Substitutions in a nanobody modelled against a CENP-V/GFA domain-containing protein

The target is a CENP-V/GFA domain-containing protein from Sphingomonadales, and the sequence used may be one domain of it. Its site combines strand residues, including I31, R33, H96 and P116, with loops carrying G29, E93 and the stretch from N128 to Y132. The binder is a 113-residue nanobody.

Target sequence: MGLVIAAGETREGGCHCGAVRFSFTVPEGAIIRRCNCTICAMKGVVMLDVPMASLKITRGEDALTLYTFGSGQAKHRFCSRCGIHTFHQLRSEPDHYGVNLACVDGVSIYELAQVPVFNGQRHPGDGNAYEYTGVLRFAPIKP

Starting nanobody: EVQLVESGGGVVQPGGSLRLSCVASRIIVSTIPMAWYRQTPGNQRDWLATIKPSGRTYYADSVKGRFTVSRDNAKNTVYLQMNSLRPEDTALYYCRDLILNYWGQGTLVTVSS

Computed backbone of the complex, before any changes:
Amino acid sequence: MGLVIAAGETREGGCHCGAVRFSFTVPEGAIIRRCNCTICAMKGVVMLDVPMASLKITRGEDALTLYTFGSGQAKHRFCSRCGIHTFHQLRSEPDHYGVNLACVDGVSIYELAQVPVFNGQRHPGDGNAYEYTGVLRFAPIKP
Amino acid sequence: EVQLVESGGGVVQPGGSLRLSCVASRIIVSTIPMAWYRQTPGNQRDWLATIKPSGRTYYADSVKGRFTVSRDNAKNTVYLQMNSLRPEDTALYYCRDLILNYWGQGTLVTVSS
Repeated sequence: MGLVIAAGETREGGCHCGAVRFSFTVPEGAIIRRCNCTICAMKGVVMLDVPMASLKITRGEDALTLYTFGSGQAKHRFCSRCGIHTFHQLRSEPDHYGVNLACVDGVSIYELAQVPVFNGQRHPGDGNAYEYTGVLRFAPIKP
Repeated sequence: EVQLVESGGGVVQPGGSLRLSCVASRIIVSTIPMAWYRQTPGNQRDWLATIKPSGRTYYADSVKGRFTVSRDNAKNTVYLQMNSLRPEDTALYYCRDLILNYWGQGTLVTVSS
């Protein structure tokens, strides 16, 4: 079963407690992925890349907490009340966000048939190849 | 199923140029990250360049400044422009769909004096 997201579509989302809300437009060539780097693995995030210009915070900009580490290039935004990661500024594409797809209204990440895994452990920003390491596939337990 | 067909390889003298083409079917190259690799006998395939759907490009240090990846969406084709070629660029060159992990059969580039 596939996720229904269409290019050009405006989608809305937010954190769990409702303090943070946002909207964005699904871009042409949108990619849904995980990343195997430590922060993305620990967040458990399945992300959708969107242009920064298309994402608008519609509620609770004051409630977003910024987390950075290392070079400080990737900027991770969490709701200060419920702790939910909402989106982060991408290191590989600084004019884009990786939106936490689980925060998008109407989305179930467990209905994705497959999710490619980007090799963030060997990140291109550190001189490594821009590559993927594998694909996670959903295998229903029953028929 | 997805098919990737490389062409444009050949024999060229050092300092020369070649443009490789990768024509895709059953995928739209503007919607997925596409990459070029090369392989010498007995070695692993080496990553050279990637072009993302956004148009942003990435290059291995060994080819940066000499190779350019691009695409023509109307022809569903990805290109690798190779300039200032050196004998160590002699290899079999492949294009790759980075999401579905399809490879072409490769096109041979030989750089010799």

Numbering is sequential along each chain and follows no antibody scheme. All structures are computed, and every statement about binding is a prediction drawn from a modelled interface, with nothing measured. Each mutant is compared with the parent, the best design up to that point, and all substitutions are in the nanobody.

At the start, nanobody W47, T50, K52, Y58 and L98 surround target Y130, while nanobody P33, L98 and I99 lie against target Y132. Framework Y37 hydrogen-bonds to target E131. In CDR2, K52 forms a salt bridge with target E93 and lies near target R33.

The CDR3 mutant I99V/L100Y is predicted to bind worse. In the parent, I99 rests against target P116 and Y132, and L100 only grazes target Q114. The mutant cannot be placed reliably, so its contacts are unknown and the cause remains uncertain.

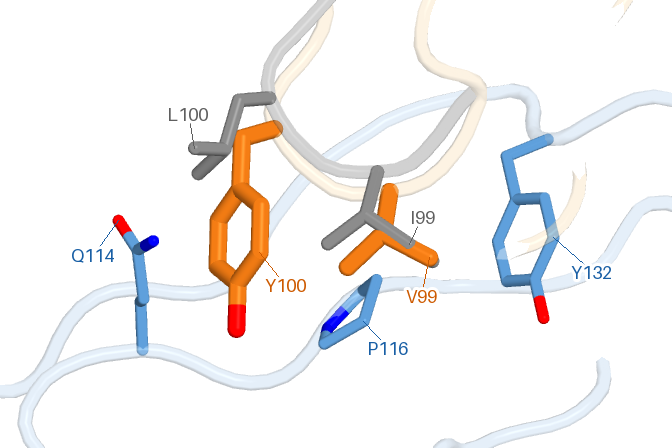
I99V and L100Y near target Q114, P116 and Y132, with old side chains in gray, new ones in orange and target residues in blue. Throughout, dashed lines are the polar contacts of just the one model drawn; some don't hold up in repeat predictions, and the text doesn't count them.

I99G/L100W is expected to reduce affinity. Glycine removes the side chain that meets target P116 and Y132, and tryptophan adds bulk at the edge of the site. Lost nonpolar contact is a plausible cause, but the binding geometry is uncertain and neither substitution is tested alone.

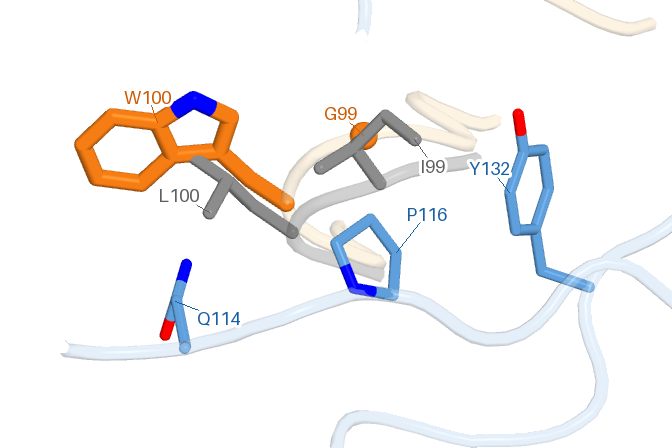
I99G and L100W laid onto the parent's pose, with target Q114, P116 and Y132.

P53Y, in CDR2, is predicted to diminish binding. The parent's proline sits against target G29 and I31. A large aromatic ring may not fit there, although the model offers no dependable arrangement in which to check this.

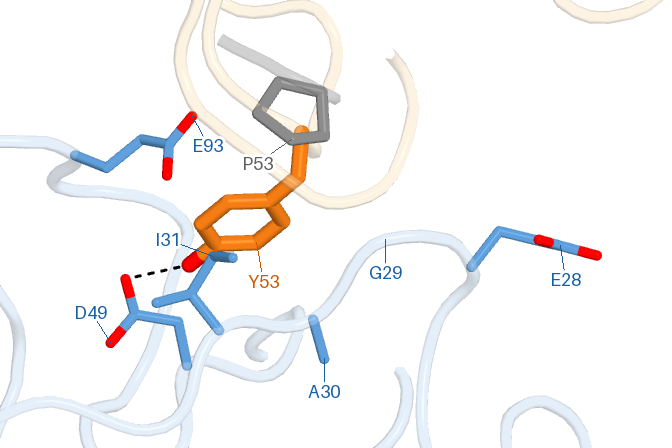
P53Y with target E28, G29, A30, I31, D49 and E93.

P33V, in CDR1, is expected to enhance affinity greatly. Proline touches target I31 and Y132, whereas valine touches only Y132. Elsewhere, nanobody K52 is no longer close to the like charge of target R33, and nanobody R56 trades a hydrogen bond to the backbone of target S92 for a salt bridge with target D95. Since valine adds no contact itself, the gain may come from letting the neighboring loops settle differently. This mutant becomes the parent.

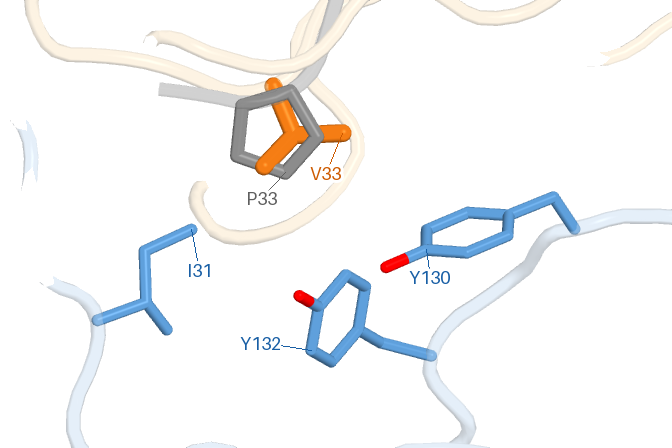
P33V with target I31, Y130 and Y132.

With L98I in CDR3, the nanobody is predicted to bind worse. Both isomers contact target Y130 and Y132, but nanobody Y37 and T50 lose their hydrogen bonds to target E131 and the Y130 backbone, and nanobody K52 returns toward target R33. Branching closer to the backbone may disturb the surrounding fit, and a new hydrogen bond from nanobody S54 to target E93 apparently does not compensate.

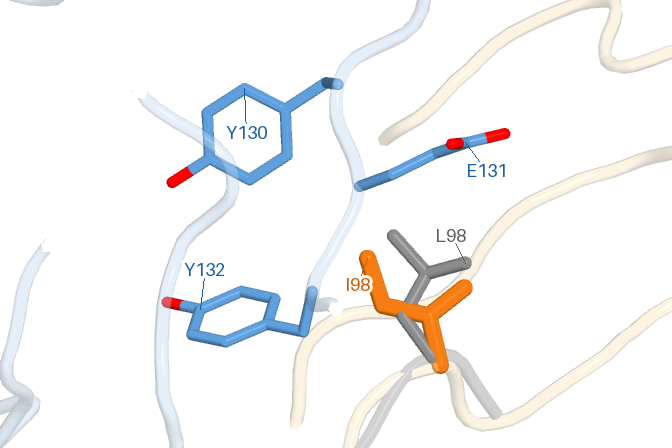
L98I with target Y130, E131 and Y132.

The CDR2 pair K52E/S54N is predicted to boost binding. Lysine forms salt bridges with target D49 and E93; glutamate instead pairs with target R33, lies against I31 and retains the contact and hydrogen bond with Y130. Serine scarcely reaches target E93, whereas N54 makes a backbone-to-backbone hydrogen bond with target G29. These gains seem to outweigh the loss of the nanobody's Y37 and T50 hydrogen bonds, though this mutant cannot apportion the credit. Both substitutions are carried forward.

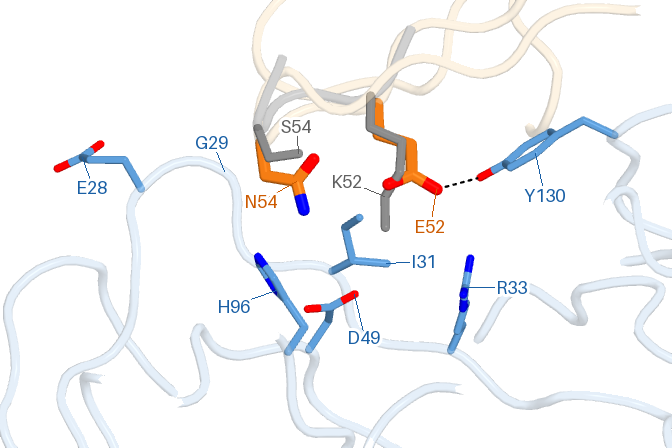
K52E and S54N with target residues including G29, I31, R33, D49 and Y130.

E52L/N54S is expected to reduce affinity sharply. Leucine touches target E93 and Y130 but can supply neither the salt bridge to R33 nor the hydrogen bond to Y130. Serine bonds to target E93, and the backbone link to G29 disappears. The whole nanobody also shifts, so the penalty may extend beyond these two positions.

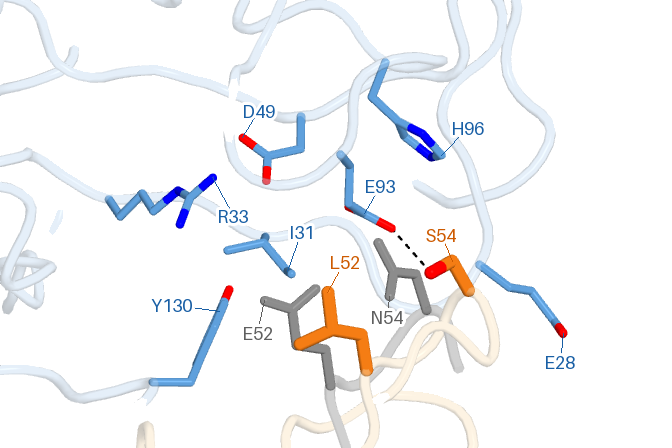
E52L and N54S with target residues including I31, R33, E93 and Y130.

N54Y/Y58N is predicted to bind much worse. It alters both the residue bonded to the target G29 backbone and a CDR2 ring that lies against target Y130. Either change could be costly, but without a trustworthy model of the complex the new contacts are unknown.

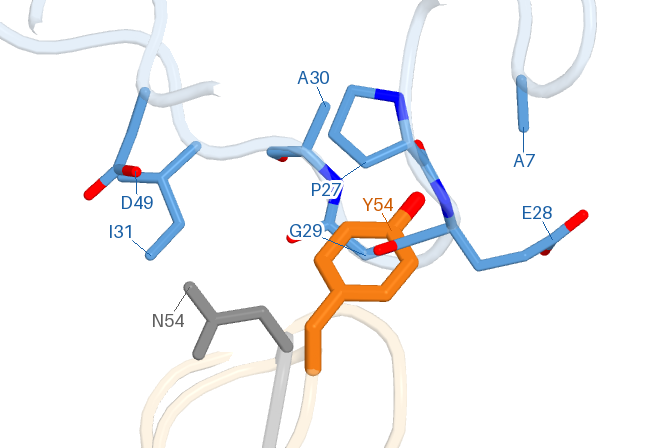
N54Y laid onto the parent's pose, with target residues including P27, G29, I31 and D49.

R56Y, also in CDR2, is predicted to diminish binding strongly. Arginine forms salt bridges with target D49 and E93, despite lying near target R33. Tyrosine contacts target E93 and H96 and hydrogen-bonds to D95, but carries no charge, and nanobody E52 now lies close to target E93. The arginine therefore probably helps an acidic residue at 52 to sit beside an acidic patch.

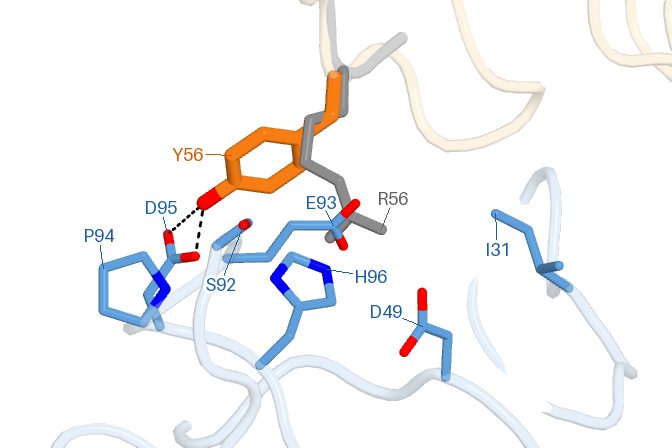
R56Y with target residues including D49, E93, D95 and H96.

T50A/N54Q is expected to reduce affinity substantially. Alanine at CDR2 position 50 still touches target Y130, as threonine does. The longer glutamine reaches target P27, G29 and the D49 backbone, but the backbone hydrogen bond with G29 is lost. That loss may matter, although a cost from the smaller alanine cannot be excluded.

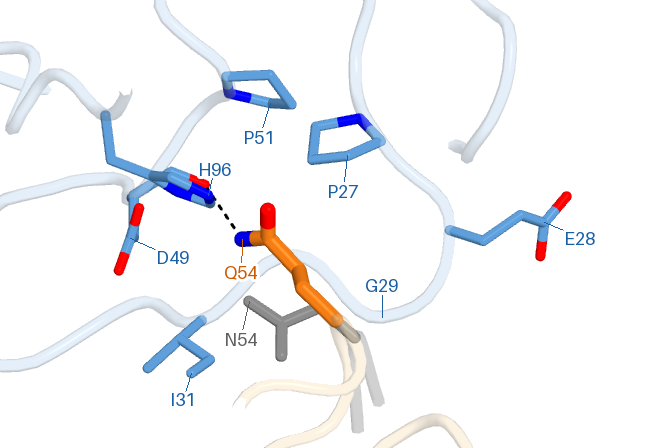
N54Q with target residues including P27, G29, I31 and D49.

For E52L/L98Y, the nanobody is predicted to bind far worse. L52 preserves contact with target I31 and Y130 but gives up the R33 salt bridge and the Y130 hydrogen bond. Y98, whose leucine predecessor touches target Y130, bonds to that residue's backbone and lies against E131 and Y132. The nanobody's Y37 and T50 hydrogen bonds also return, which suggests that these gains cannot replace the glutamate, unless the tyrosine carries a cost of its own.

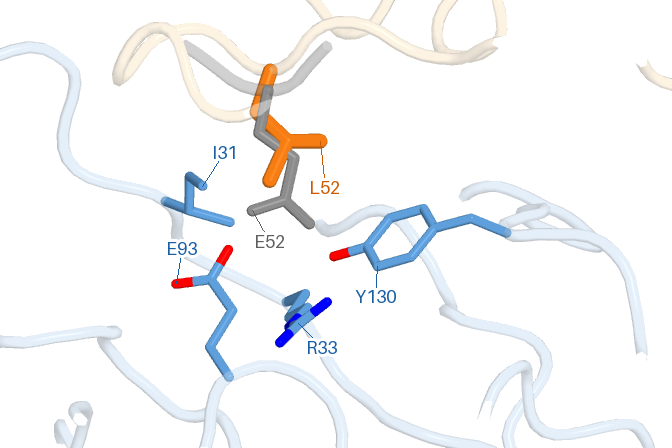
E52L with target I31, R33, E93 and Y130.

P53T/L100N is expected to enhance affinity. Proline makes only nonpolar contact with target G29 and I31, whereas threonine stays against G29 and hydrogen-bonds to its backbone. N100 has no lasting contact, in place of leucine's marginal one with target Q114. Nanobody Y37 and T50 regain their hydrogen bonds and E52 adds one to target Y132, while V33 and L98 lose contact with target Y130. The richer hydrogen bonding may explain the gain, but the substitutions are not separated. Both enter the parent.

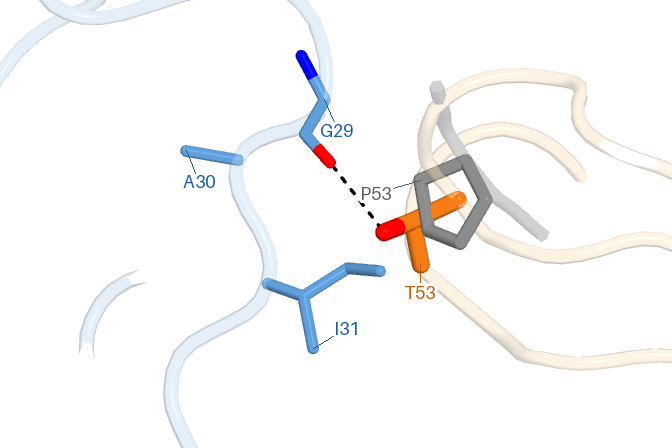
P53T with target G29, A30 and I31.

E52D/N54I is predicted to diminish binding markedly. Aspartate keeps the charge but touches only target I31, losing the R33 salt bridge and the hydrogen bonds to Y130 and Y132, plausibly because it is too short. Isoleucine contacts target I31 and H96 without asparagine's backbone bond to G29. Nanobody R56 also loses its salt bridge with target E93.

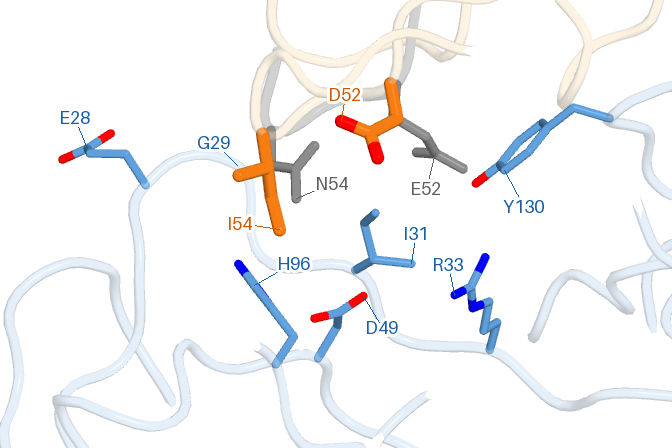
E52D and N54I with target residues including G29, I31, R33, H96 and Y130.

N54Y on its own is predicted to bind much worse. Tyrosine spreads across target P27, D49 and H96 and bonds to the D49 backbone, abandoning asparagine's contact with I31 and its bond to G29. Because that bond runs between backbones, asparagine probably acts by favoring a suitable loop shape. Serine, glutamine and isoleucine at this position also lack the bond.

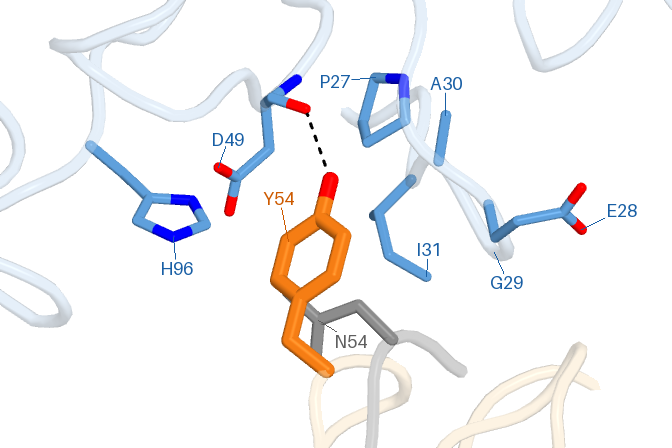
N54Y with target residues including P27, G29, I31, D49 and H96.

The reversion E52K is expected to reduce affinity greatly. Lysine recovers salt bridges with target D49 and E93, but it faces R33 with a like charge and lacks glutamate's hydrogen bonds to Y130 and Y132. Nanobody N54 also loses its hold on target G29 and I31. This single substitution shows that the predictions strongly prefer glutamate in the current loop, even over a residue with salt bridges of its own.

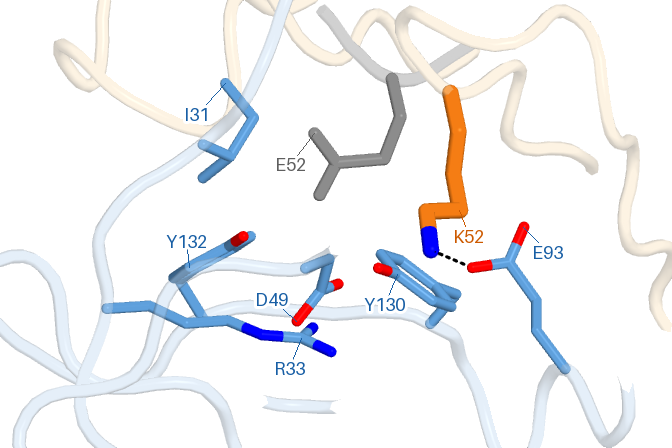
E52K with target I31, R33, D49, E93, Y130 and Y132.

V33I is predicted to bind worse. Valine and isoleucine both rest against target Y132, and the contacts do not explain the difference. There may simply be little room for the extra carbon.

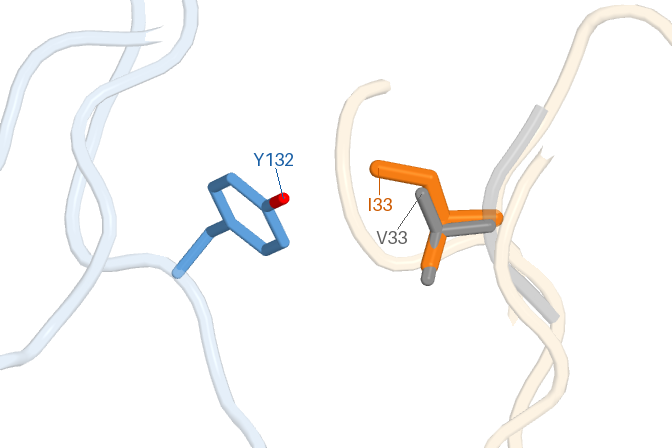
V33I with target Y132.

With E52I, a large drop in affinity is expected. Isoleucine touches only target Y130, giving up glutamate's contact with I31, its salt bridge with R33 and its hydrogen bonds to the tyrosines. Since no opposite charge is introduced, the result suggests that glutamate contributes actively, beyond sparing the loop a repulsion from target R33.

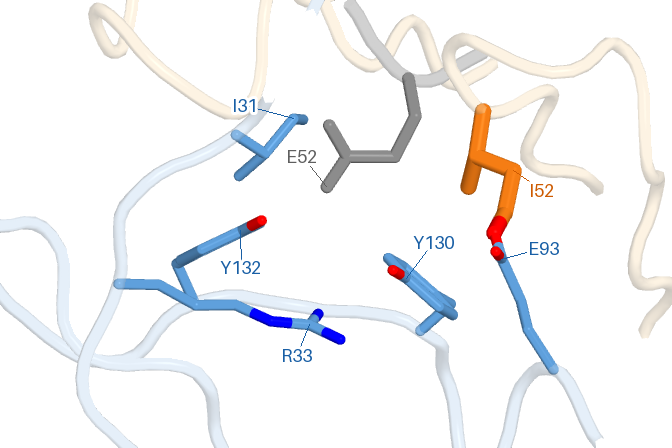
E52I with target I31, R33, E93, Y130 and Y132.

V33N/Y58R is predicted to diminish binding severely. In the parent, V33 meets target Y132, while Y58 lies against target E93 and Y130 and hydrogen-bonds to E93. More polar side chains may suit these aromatic neighbors poorly, but the mutant's placement is too uncertain to confirm this or to single out either substitution.

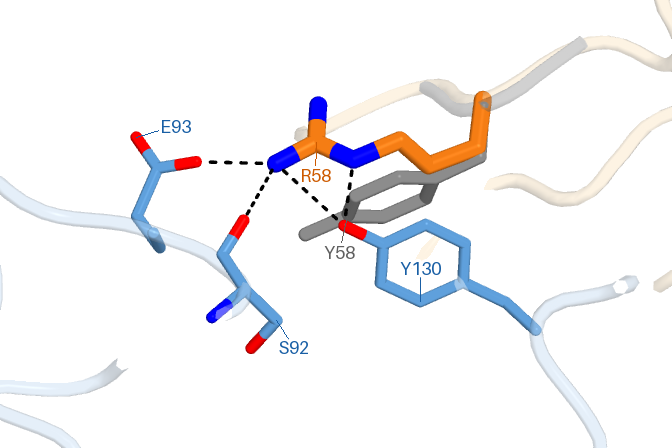
Y58R with target S92, E93 and Y130.

The best design overall is the parent established by P53T/L100N. It carries P33V, K52E, P53T, S54N and L100N, has a confidently modelled interface, and is predicted to bind far better than the starting nanobody.

Final nanobody: EVQLVESGGGVVQPGGSLRLSCVASRIIVSTIVMAWYRQTPGNQRDWLATIETNGRTYYADSVKGRFTVSRDNAKNTVYLQMNSLRPEDTALYYCRDLINNYWGQGTLVTVSS

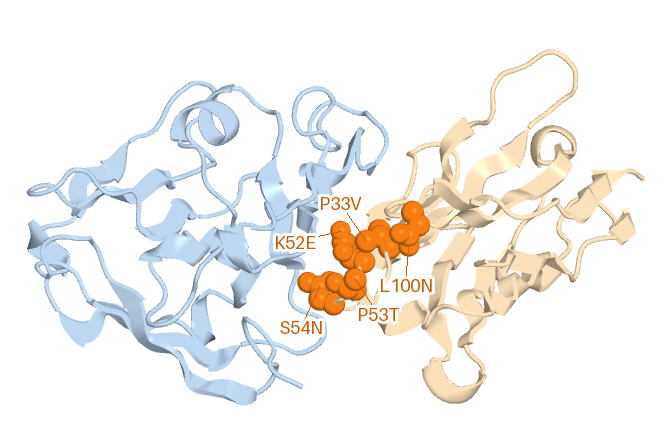
The final complex, with the target in pale blue, the nanobody in pale orange and side chains that differ from the start as orange spheres.

Against this target, the predictions favor a polar CDR2 beside a close nonpolar fit around target Y130 and Y132. Nanobody position 52 does best with glutamate, which has the charge and length to reach target R33 and both tyrosines. Asparagine at 54 and threonine at 53 engage the target G29 backbone, although threonine is tested only together with L100N. Arginine at 56 complements target E93 and contacts H96. Around the target tyrosines, valine at 33 and leucine at 98 are preferred to isoleucine, and the retained W47, T50, Y58 and I99 complete the surface, with nanobody Y37 and R96 bonding to target E131. Position 100 appears to need no steady contact.

The predictions disfavor a positive or nonpolar side chain at 52, tyrosine at 53, 54 or 56, and loss of the backbone bond at 54. Shortening 52 or 99 and replacing Y58 also fare poorly, though only in paired substitutions. New contacts alone are a weak guide, since several mutants gain them while losing the interactions with target R33 or G29 and are predicted to bind worse.